Client: A proline at the start of a helix marks this site on a thioredoxin-dependent peroxiredoxin from Glycomyces. What does a 63-residue minibinder need to fit there?

The target sequence is: MDTGDTAPAFTLADETGTPRSLDELLESGPVVLFFYPQAMTPGCTAEACHFRDLAADFQAAGATPVGISTDTVDRQAAFAAKHSFGYPLLSDPEGKIAEAFDVRRKLGIVGTKRKTFVIGEGRTVLGAFKSELNMNAHADKALELLKSR

The starting binder is: GGEDFYDMSDEEYERSLERQMRILERIYRRYVRQGGSEEELEDLREQYLAVEFEYRAHVRENQ

Structure prediction before any mutation:
Amino acid sequence: MDTGDTAPAFTLADETGTPRSLDELLESGPVVLFFYPQAMTPGCTAEACHFRDLAADFQAAGATPVGISTDTVDRQAAFAAKHSFGYPLLSDPEGKIAEAFDVRRKLGIVGTKRKTFVIGEGRTVLGAFKSELNMNAHADKALELLKSR
Amino acid sequence: GGEDFYDMSDEEYERSLERQMRILERIYRRYVRQGGSEEELEDLREQYLAVEFEYRAHVRENQ
């Protein structure tokens, strides 16, 4: 899944148990969909908190950050309650959406790659960024892309 | 139970990260012996470094 591709449609529960569809989320502008391996870990916390700390910048760009992992609704709820992210955390417990975005690992420890997609009108992927080690790069590169448009 | 499924102790989490690093090292060595592609080896190396980052961050937070 890369720039120029059409992202798959999906509906997943957010951290409140509310169903959220990608098409509905896109009605408010671009979606910055960031996949992370596991809620509550230091790396995922740093990444998700950085998205939160840039909330005003994302709002100015007309874009919505949306987190997604294989954690359950209850774990996403606990994660959100602890850090007050202010954006949806989607639960993909069977990893079907991660697989559809080609971010499931096939080599090494089974899990989800740390990858971020900026998705625009018609579910067009405007950019994709992978970094396992630079937790700030996902939000920073997404904003850089959004500002350059 | 459901009440405790988030309550892995800091020590249990730390040990799980150490185990993951050992597993990744073993897989990496296997792929080197089998002539794995540079892309495959780099992916495994990135995974190891990511787990090491989590391990070091976790140890730092609990000192």

Consultant: Every structure and binding effect here is computed, not measured. That proline is the target's Pro42. The binder's second helix runs past it, both binder helices meet the target loop around Leu107 and Ile109, and the binder's N-terminal loop lies against the target's Arg75.

Client: Take D43S/F53W/E54D, in the second helix. Asp43 forms a salt bridge with the target's Arg105, Phe53 rests on its Met135, and Glu54 pairs with its Arg114 and hydrogen-bonds to its Gly43 backbone.

Consultant: This mutant is predicted to bind better and becomes the running best. Trp53 spreads across the target's Pro42, Gly43, Leu133 and Met135. Asp54 keeps the backbone bond and meets Pro42, while Ser43 only grazes Arg105. The larger ring may outweigh the lost salt bridges, but no swap is isolated.

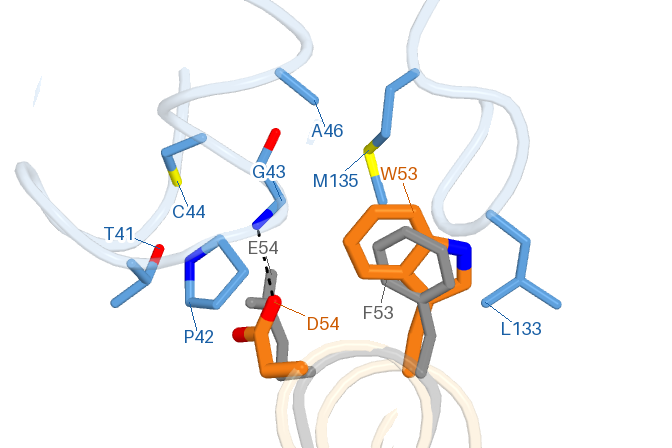
F53W/E54D near the target's Pro42, Gly43 and Met135, with old side chains gray, new ones orange and target residues blue. Each close-up shows one of several predicted models, with close polar atoms joined by dashes; the text goes by what most predictions agree on, which may be fewer bonds.

Client: What about D4H/F5P, in the N-terminal loop? Asp4 has no steady partner, and Phe5 lies against the target's Met40 and Arg75.

Consultant: The pair is predicted to improve binding and is carried forward. His4 bonds backbone to backbone with Met40, Pro5 meets the target's Gln38 and Thr41, and the binder's Glu3 settles along Met40 to Pro42. Proline restricts its backbone, which may help shape the loop.

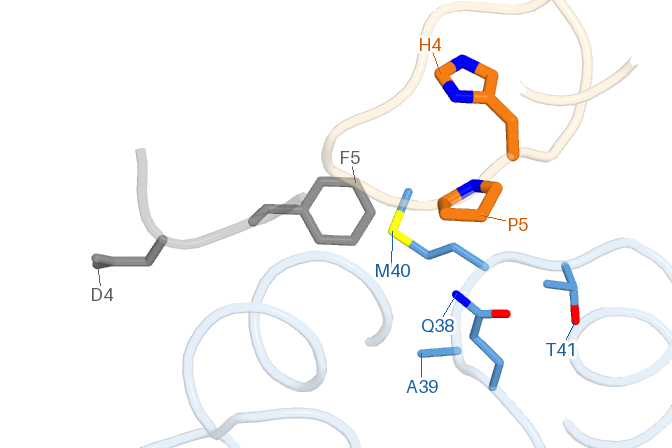
D4H/F5P beside the target's Gln38, Met40 and Thr41, with the old binder laid onto the new pose.

Client: And G2F? Gly2 only brushes the target's Lys82.

Consultant: It is predicted to be neutral, so the running best stands. Phe2 finds no steady partner, which may be why its ring adds nothing here.

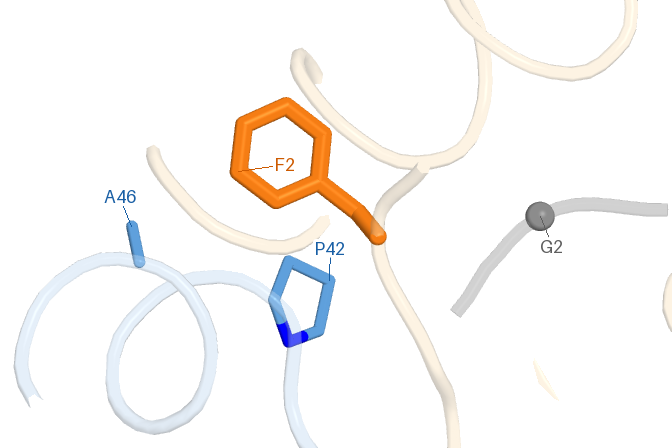
G2F with the target's Pro42 and Ala46, the old binder laid onto the new pose.

Client: H4L replaces the histidine whose backbone bonds to the target's Met40. How does it fare?

Consultant: It scores below the running best and is dropped. The backbones of Leu4 and Pro5 now bond to the target's Arg75, while the binder's Glu3 loses contacts with the target's Thr41, Pro42 and Thr45. Leucine seems to shift the loop into a poorer arrangement.

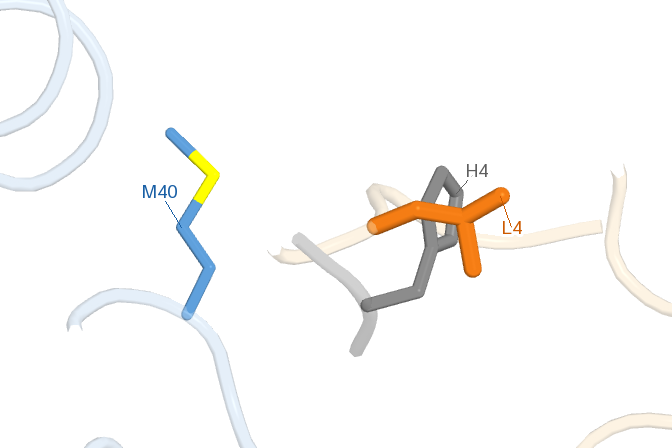
H4L beside the target's Met40.

Client: Consider E3R/L24D/W53L. Glu3 pairs with the target's Lys82 and bonds to its Thr45 and His83. Leu24, in the first helix, touches its Gly108 and Ile109, and Trp53 covers its Pro42, Gly43 and Met135.

Consultant: This mutant is predicted to bind far worse and is discarded. It has no reliable pose, so new contacts are unknown. Reversing a charge, putting a carboxylate against nonpolar surface and removing the large ring could each contribute.

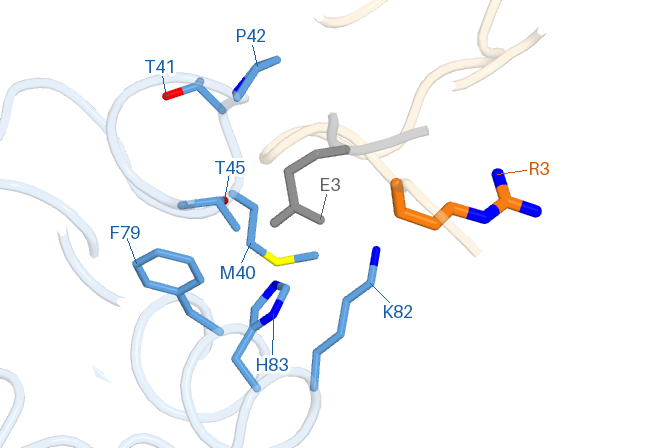
E3R near the target's Thr45, Lys82 and His83, with the mutant laid onto the earlier pose.

Client: What of Y6R/Q47E/D54W? Tyr6 touches the target's Arg75 and Ala78. Gln47, in the second helix, bonds to its backbone at Leu107 and Ile109, and Asp54 does so at Gly43.

Consultant: The set is predicted to be severely deleterious and is not kept. Its placement is too uncertain to read contacts. Possible causes are repulsion between Arg6 and Arg75, glutamate's inability to donate hydrogen bonds as glutamine does, and crowding by tryptophan.

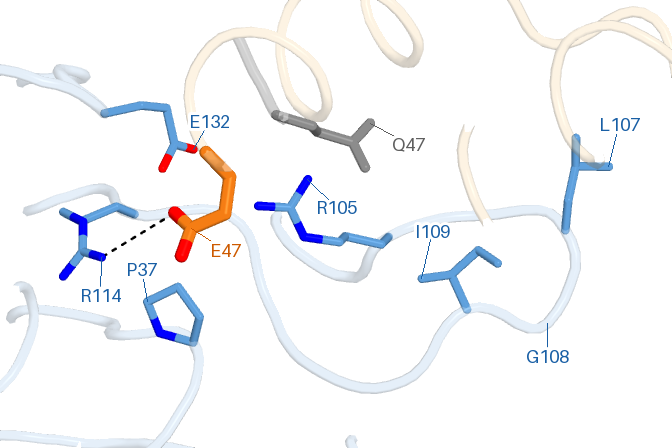
Q47E among the target's Arg105, Leu107 and Ile109.

Client: L44I changes a second-helix leucine resting on the target's Leu107. Does the branching matter?

Consultant: The swap is predicted to be harmless, but brings no gain, so Leu44 stays. Ile44 hardly reaches Leu107, suggesting that this contact contributes little.

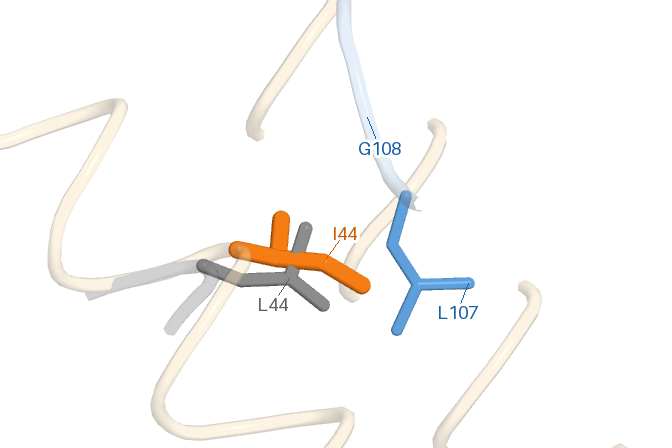
L44I beside the target's Leu107 and Gly108.

Client: How about A50I, in the same helix? Ala50 just grazes the target's Glu132 and Leu133.

Consultant: It is predicted to improve binding greatly and joins the running best. Ile50 sits against the target's Val110 and Glu132. The binder's Gln47 gains contact with Gly108, and its Glu46 pairs with Arg105, though it also nears the like-charged Glu132. Isoleucine probably fills a space that alanine leaves empty, burying more nonpolar surface.

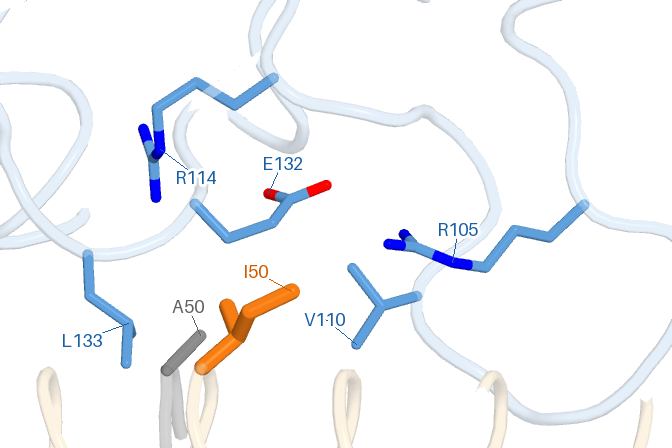
A50I among the target's Val110, Glu132 and Leu133.

Client: And E3S/D7Y/L49E? Glu3 has its network around the target's Thr45, Lys82 and His83, Asp7 pairs with its Arg75, and Leu49, in the second helix, touches its Leu133.

Consultant: This mutant scores level with the running best and is set aside. Ser3 merely brushes the target's Met40, Tyr7 leans on Arg75, and Glu49 still reaches Leu133. The lost salt bridges may be worth little because water competes for exposed charges, or the swaps may offset each other.

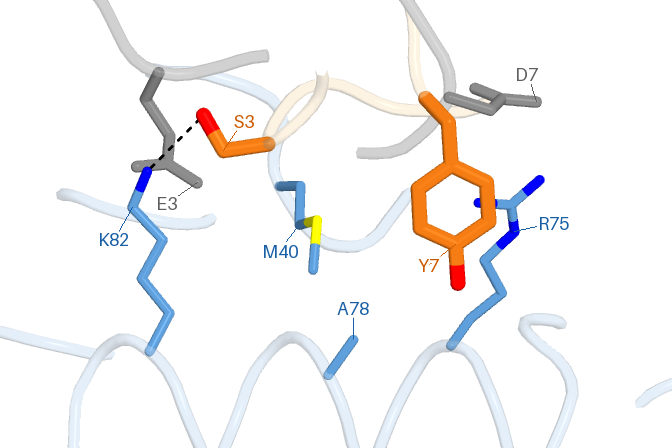
E3S/D7Y near the target's Met40, Arg75 and Lys82, with the old binder laid onto the new pose.

Client: What does Y6Q do? Tyr6 lies against the target's Arg75.

Consultant: It is predicted to leave binding unchanged and is not adopted. Gln6 makes only glancing contact with the target's Met40, Arg75 and Ala78, so the ring appears dispensable.

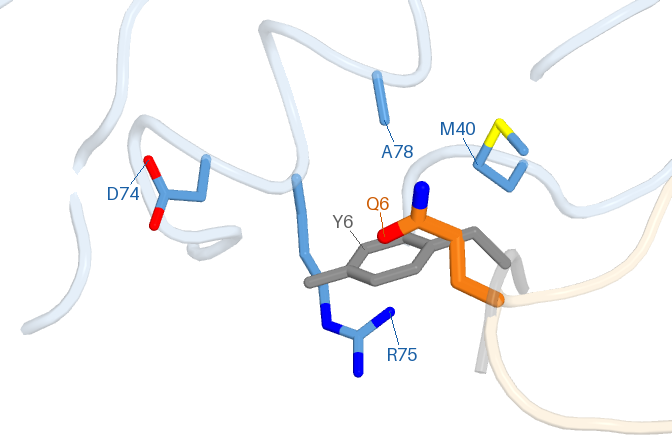
Y6Q beside the target's Met40, Arg75 and Ala78.

Client: Then take G2F/Y6Q/S37T. Tyr6 touches the target's Arg75, while Gly2 and Ser37, in the loop between the helices, have no steady partners.

Consultant: Together they are predicted to be beneficial, and all three are kept. Phe2 rests on the target's Ile109 and bonds through its own backbone to Gln38. Gln6 meets Met40 and bonds to Arg75, and the binder's His4 gains a bond to the target's Asp71. Thr37 stays free of the target. G2F and Y6Q are each neutral alone, so they may cooperate to reseat the loop, though Thr37 or the presence of Ile50 could matter too.

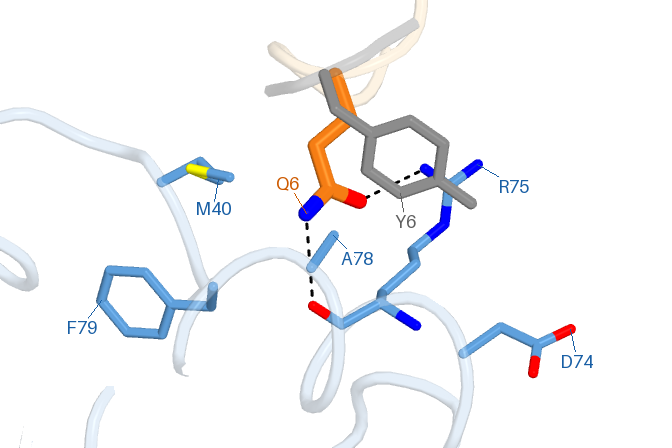
Y6Q among the target's Met40, Arg75 and Phe79.

Client: What about S43I/Q47A/L49Y? Ser43 skims the target's Arg105 and Leu107, Gln47 bonds to its backbone at Leu107, Ile109 and Val110, and Leu49 touches its Leu133.

Consultant: The combination is predicted to impair binding and is dropped. Ile43 meets the target's Lys106 and Leu107, and Tyr49 keeps Leu133, but Ala47 scarcely reaches Ile109. The binder's Gln20 and Leu24 lose Ile109 too. The missing glutamine bonds are the likeliest cause, though this mutant cannot separate the swaps.

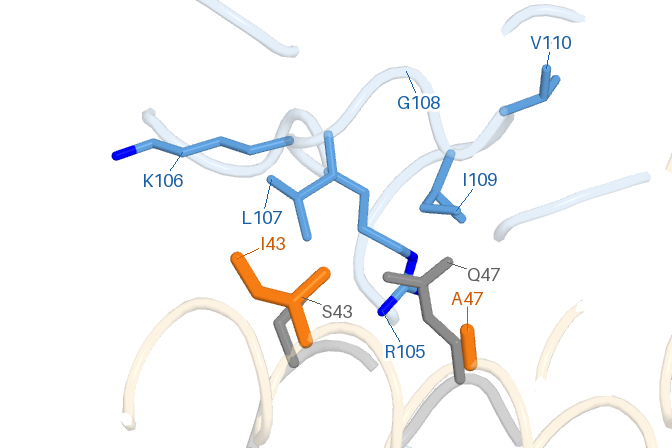
S43I/Q47A along the target loop from Arg105 to Val110.

Client: And L24Y/D54S/A57R? Leu24 touches the target's Ile109, Asp54 and Ala57 sit against its Pro42, and Asp54 bonds to its Gly43.

Consultant: This mutant scores far below the running best, which stands. No dependable pose emerges. Serine may be too short for the backbone bond, or tyrosine and arginine too bulky, but those are guesses.

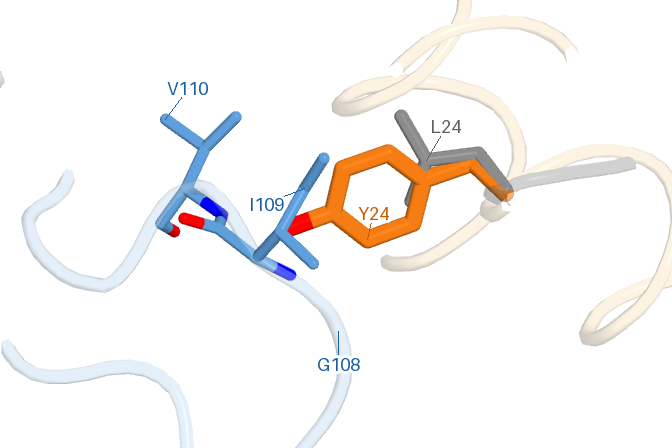
L24Y near the target's Gly108, Ile109 and Val110, with the mutant laid onto the earlier pose.

Client: Consider F2V/L24W/H58K. Phe2 and Leu24 share the target's Ile109, Phe2 bonds to its Gln38, and His58, in the second helix, brushes its Pro42.

Consultant: These swaps are predicted to be harmful together and are not kept. Val2 moves to the target's Val110, Trp24 stays on Ile109, and Lys58 has no steady partner. The binder's Pro5 loses Gln38 and its Gln6 loses the Arg75 backbone bond, so a displaced loop may be responsible.

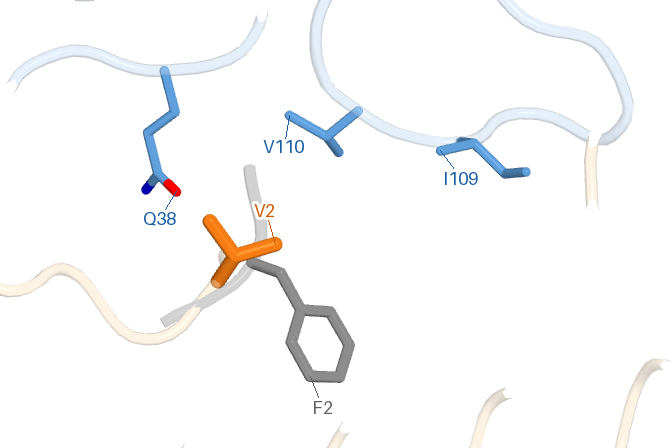
F2V beside the target's Gln38, Ile109 and Val110.

Client: How does Q20M/L24V/D54I fare? Gln20 and Leu24, in the first helix, touch the target's Ile109, and Asp54 holds its Pro42 and Gly43.

Consultant: It is predicted to bind much worse and is discarded. Met20 and Val24 still reach Ile109, but Ile54 loses the Gly43 bond and only skims Pro42. The binder's His4 also lets go of the target's Gln38, Ala39 and Asp71. Isoleucine's side chain cannot hydrogen-bond, and every mutant replacing Asp54 falls steeply, which implicates that position, although always alongside other swaps.

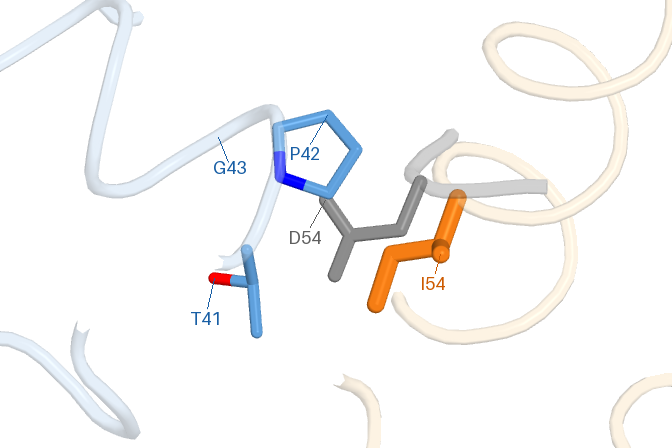
D54I beside the target's Thr41, Pro42 and Gly43.

Client: What of F2L? Phe2 rests on the target's Ile109 and bonds to its Gln38.

Consultant: Leucine is predicted to be neutral, and Phe2 stays. Leu2 lies against both residues, so a sizeable nonpolar side chain seems sufficient without a ring.

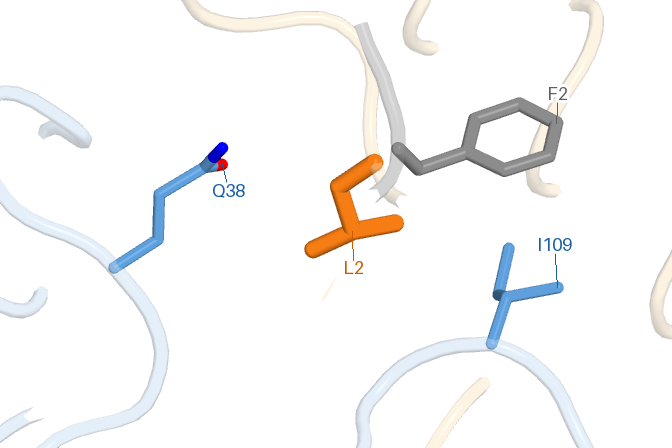
F2L with the target's Gln38 and Ile109.

Client: And L44V, shortening the leucine against the target's Leu107?

Consultant: It scores about the same as the running best, which keeps Leu44. Valine, like isoleucine, makes only faint contact, again suggesting a tolerant position.

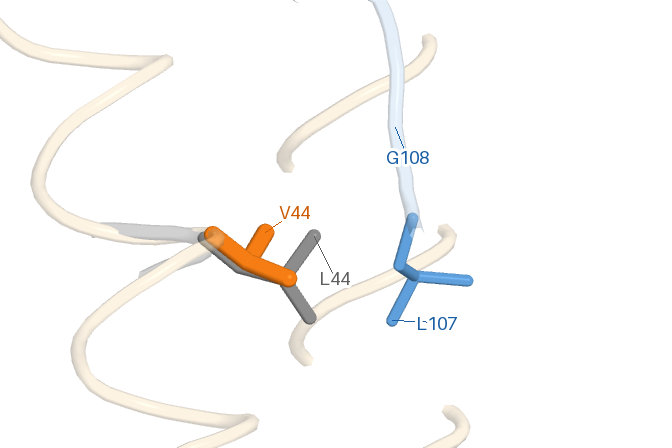
L44V near the target's Leu107 and Gly108.

Client: Take E3P/Q6A/S43D. Glu3 now just brushes the target's Gln38, Gln6 touches its Met40 and bonds to its Arg75, and Ser43 skims its Arg105 and Leu107.

Consultant: This mutant is predicted to bind about as well and is not adopted. Pro3 has no steady partner, Ala6 keeps only Met40, and Asp43 restores the Arg105 salt bridge. That may offset the lost Arg75 bonds, or neither may matter much.

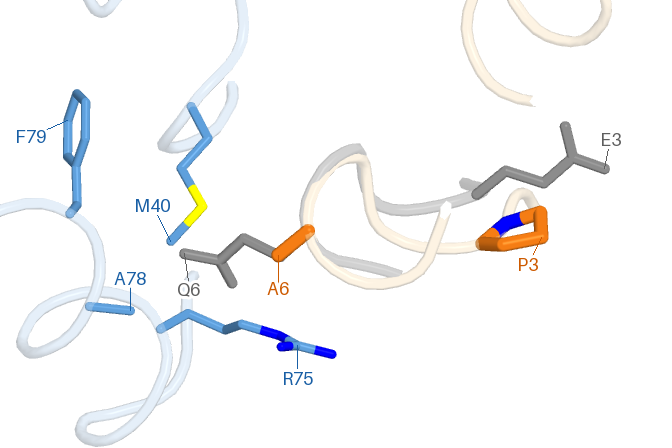
E3P/Q6A near the target's Met40, Arg75 and Ala78.

Client: What about Q47L? Gln47 lies against the target's Arg105, Gly108 and Val110 and bonds to that loop's backbone.

Consultant: The swap is predicted to be deleterious, so glutamine stays. Leu47 touches Arg105 and Ile109 but makes no hydrogen bonds. The binder's Gln20 and Leu24 lose Ile109, as in the alanine mutant, and its Glu46 loses Arg105. Similar bulk apparently cannot replace an amide that holds the target loop in place.

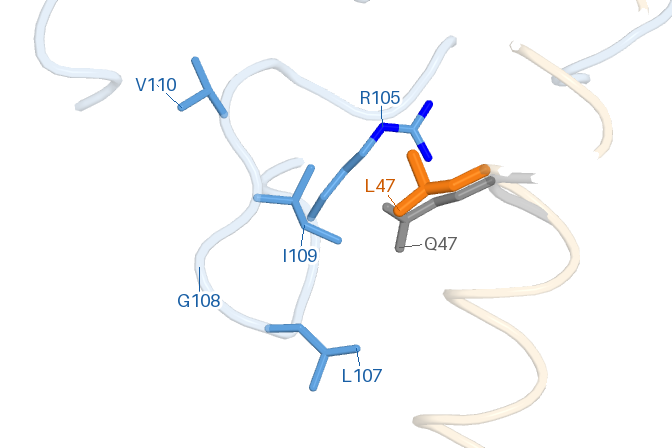
Q47L among the target's Arg105, Leu107, Ile109 and Val110.

Client: Which design is best overall?

Consultant: The one carrying G2F/D4H/F5P/Y6Q/S37T/D43S/A50I/F53W/E54D. It is predicted to bind far better than the start, with a confidently modelled interface.

Its sequence is: GFEHPQDMSDEEYERSLERQMRILERIYRRYVRQGGTEEELESLREQYLIVEWDYRAHVRENQ

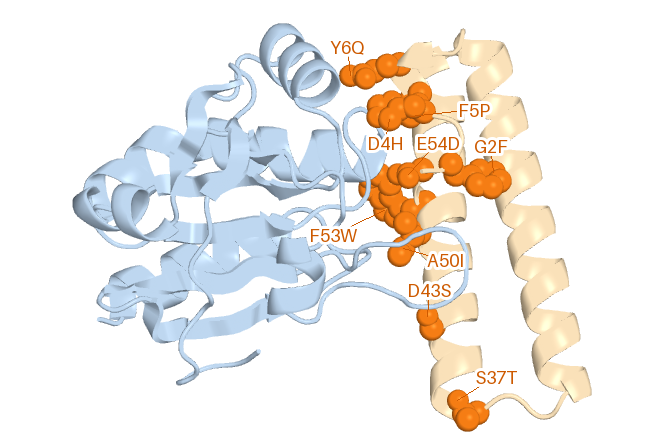
The whole final complex, with the target pale blue, the binder pale orange and side chains that differ from the start as orange spheres.

Client: So what does this target want from a binder?

Consultant: The predictions favor a second helix that combines nonpolar filling with hydrogen bonds to the target's backbone. The clearest cases are Ile50, against the target's Val110 and Glu132, and Gln47, whose amide holds its Leu107 to Val110 loop. Combined swaps also point to a large aromatic at 53 and a short carboxylate at 54, by the target's Pro42 and Gly43.

In the binder's N-terminal loop, they favor His4 with Pro5, and phenylalanine or leucine at 2 against the target's Ile109. Binder positions 3, 6, 7, 43, 44 and 49 accept some variation, and the salt bridges at 3, 7 and 43 appear optional. The predictions argue against leucine at 4 or 47 and, less certainly, against replacing Leu24, shrinking Trp53 or giving up the carboxylate at 54.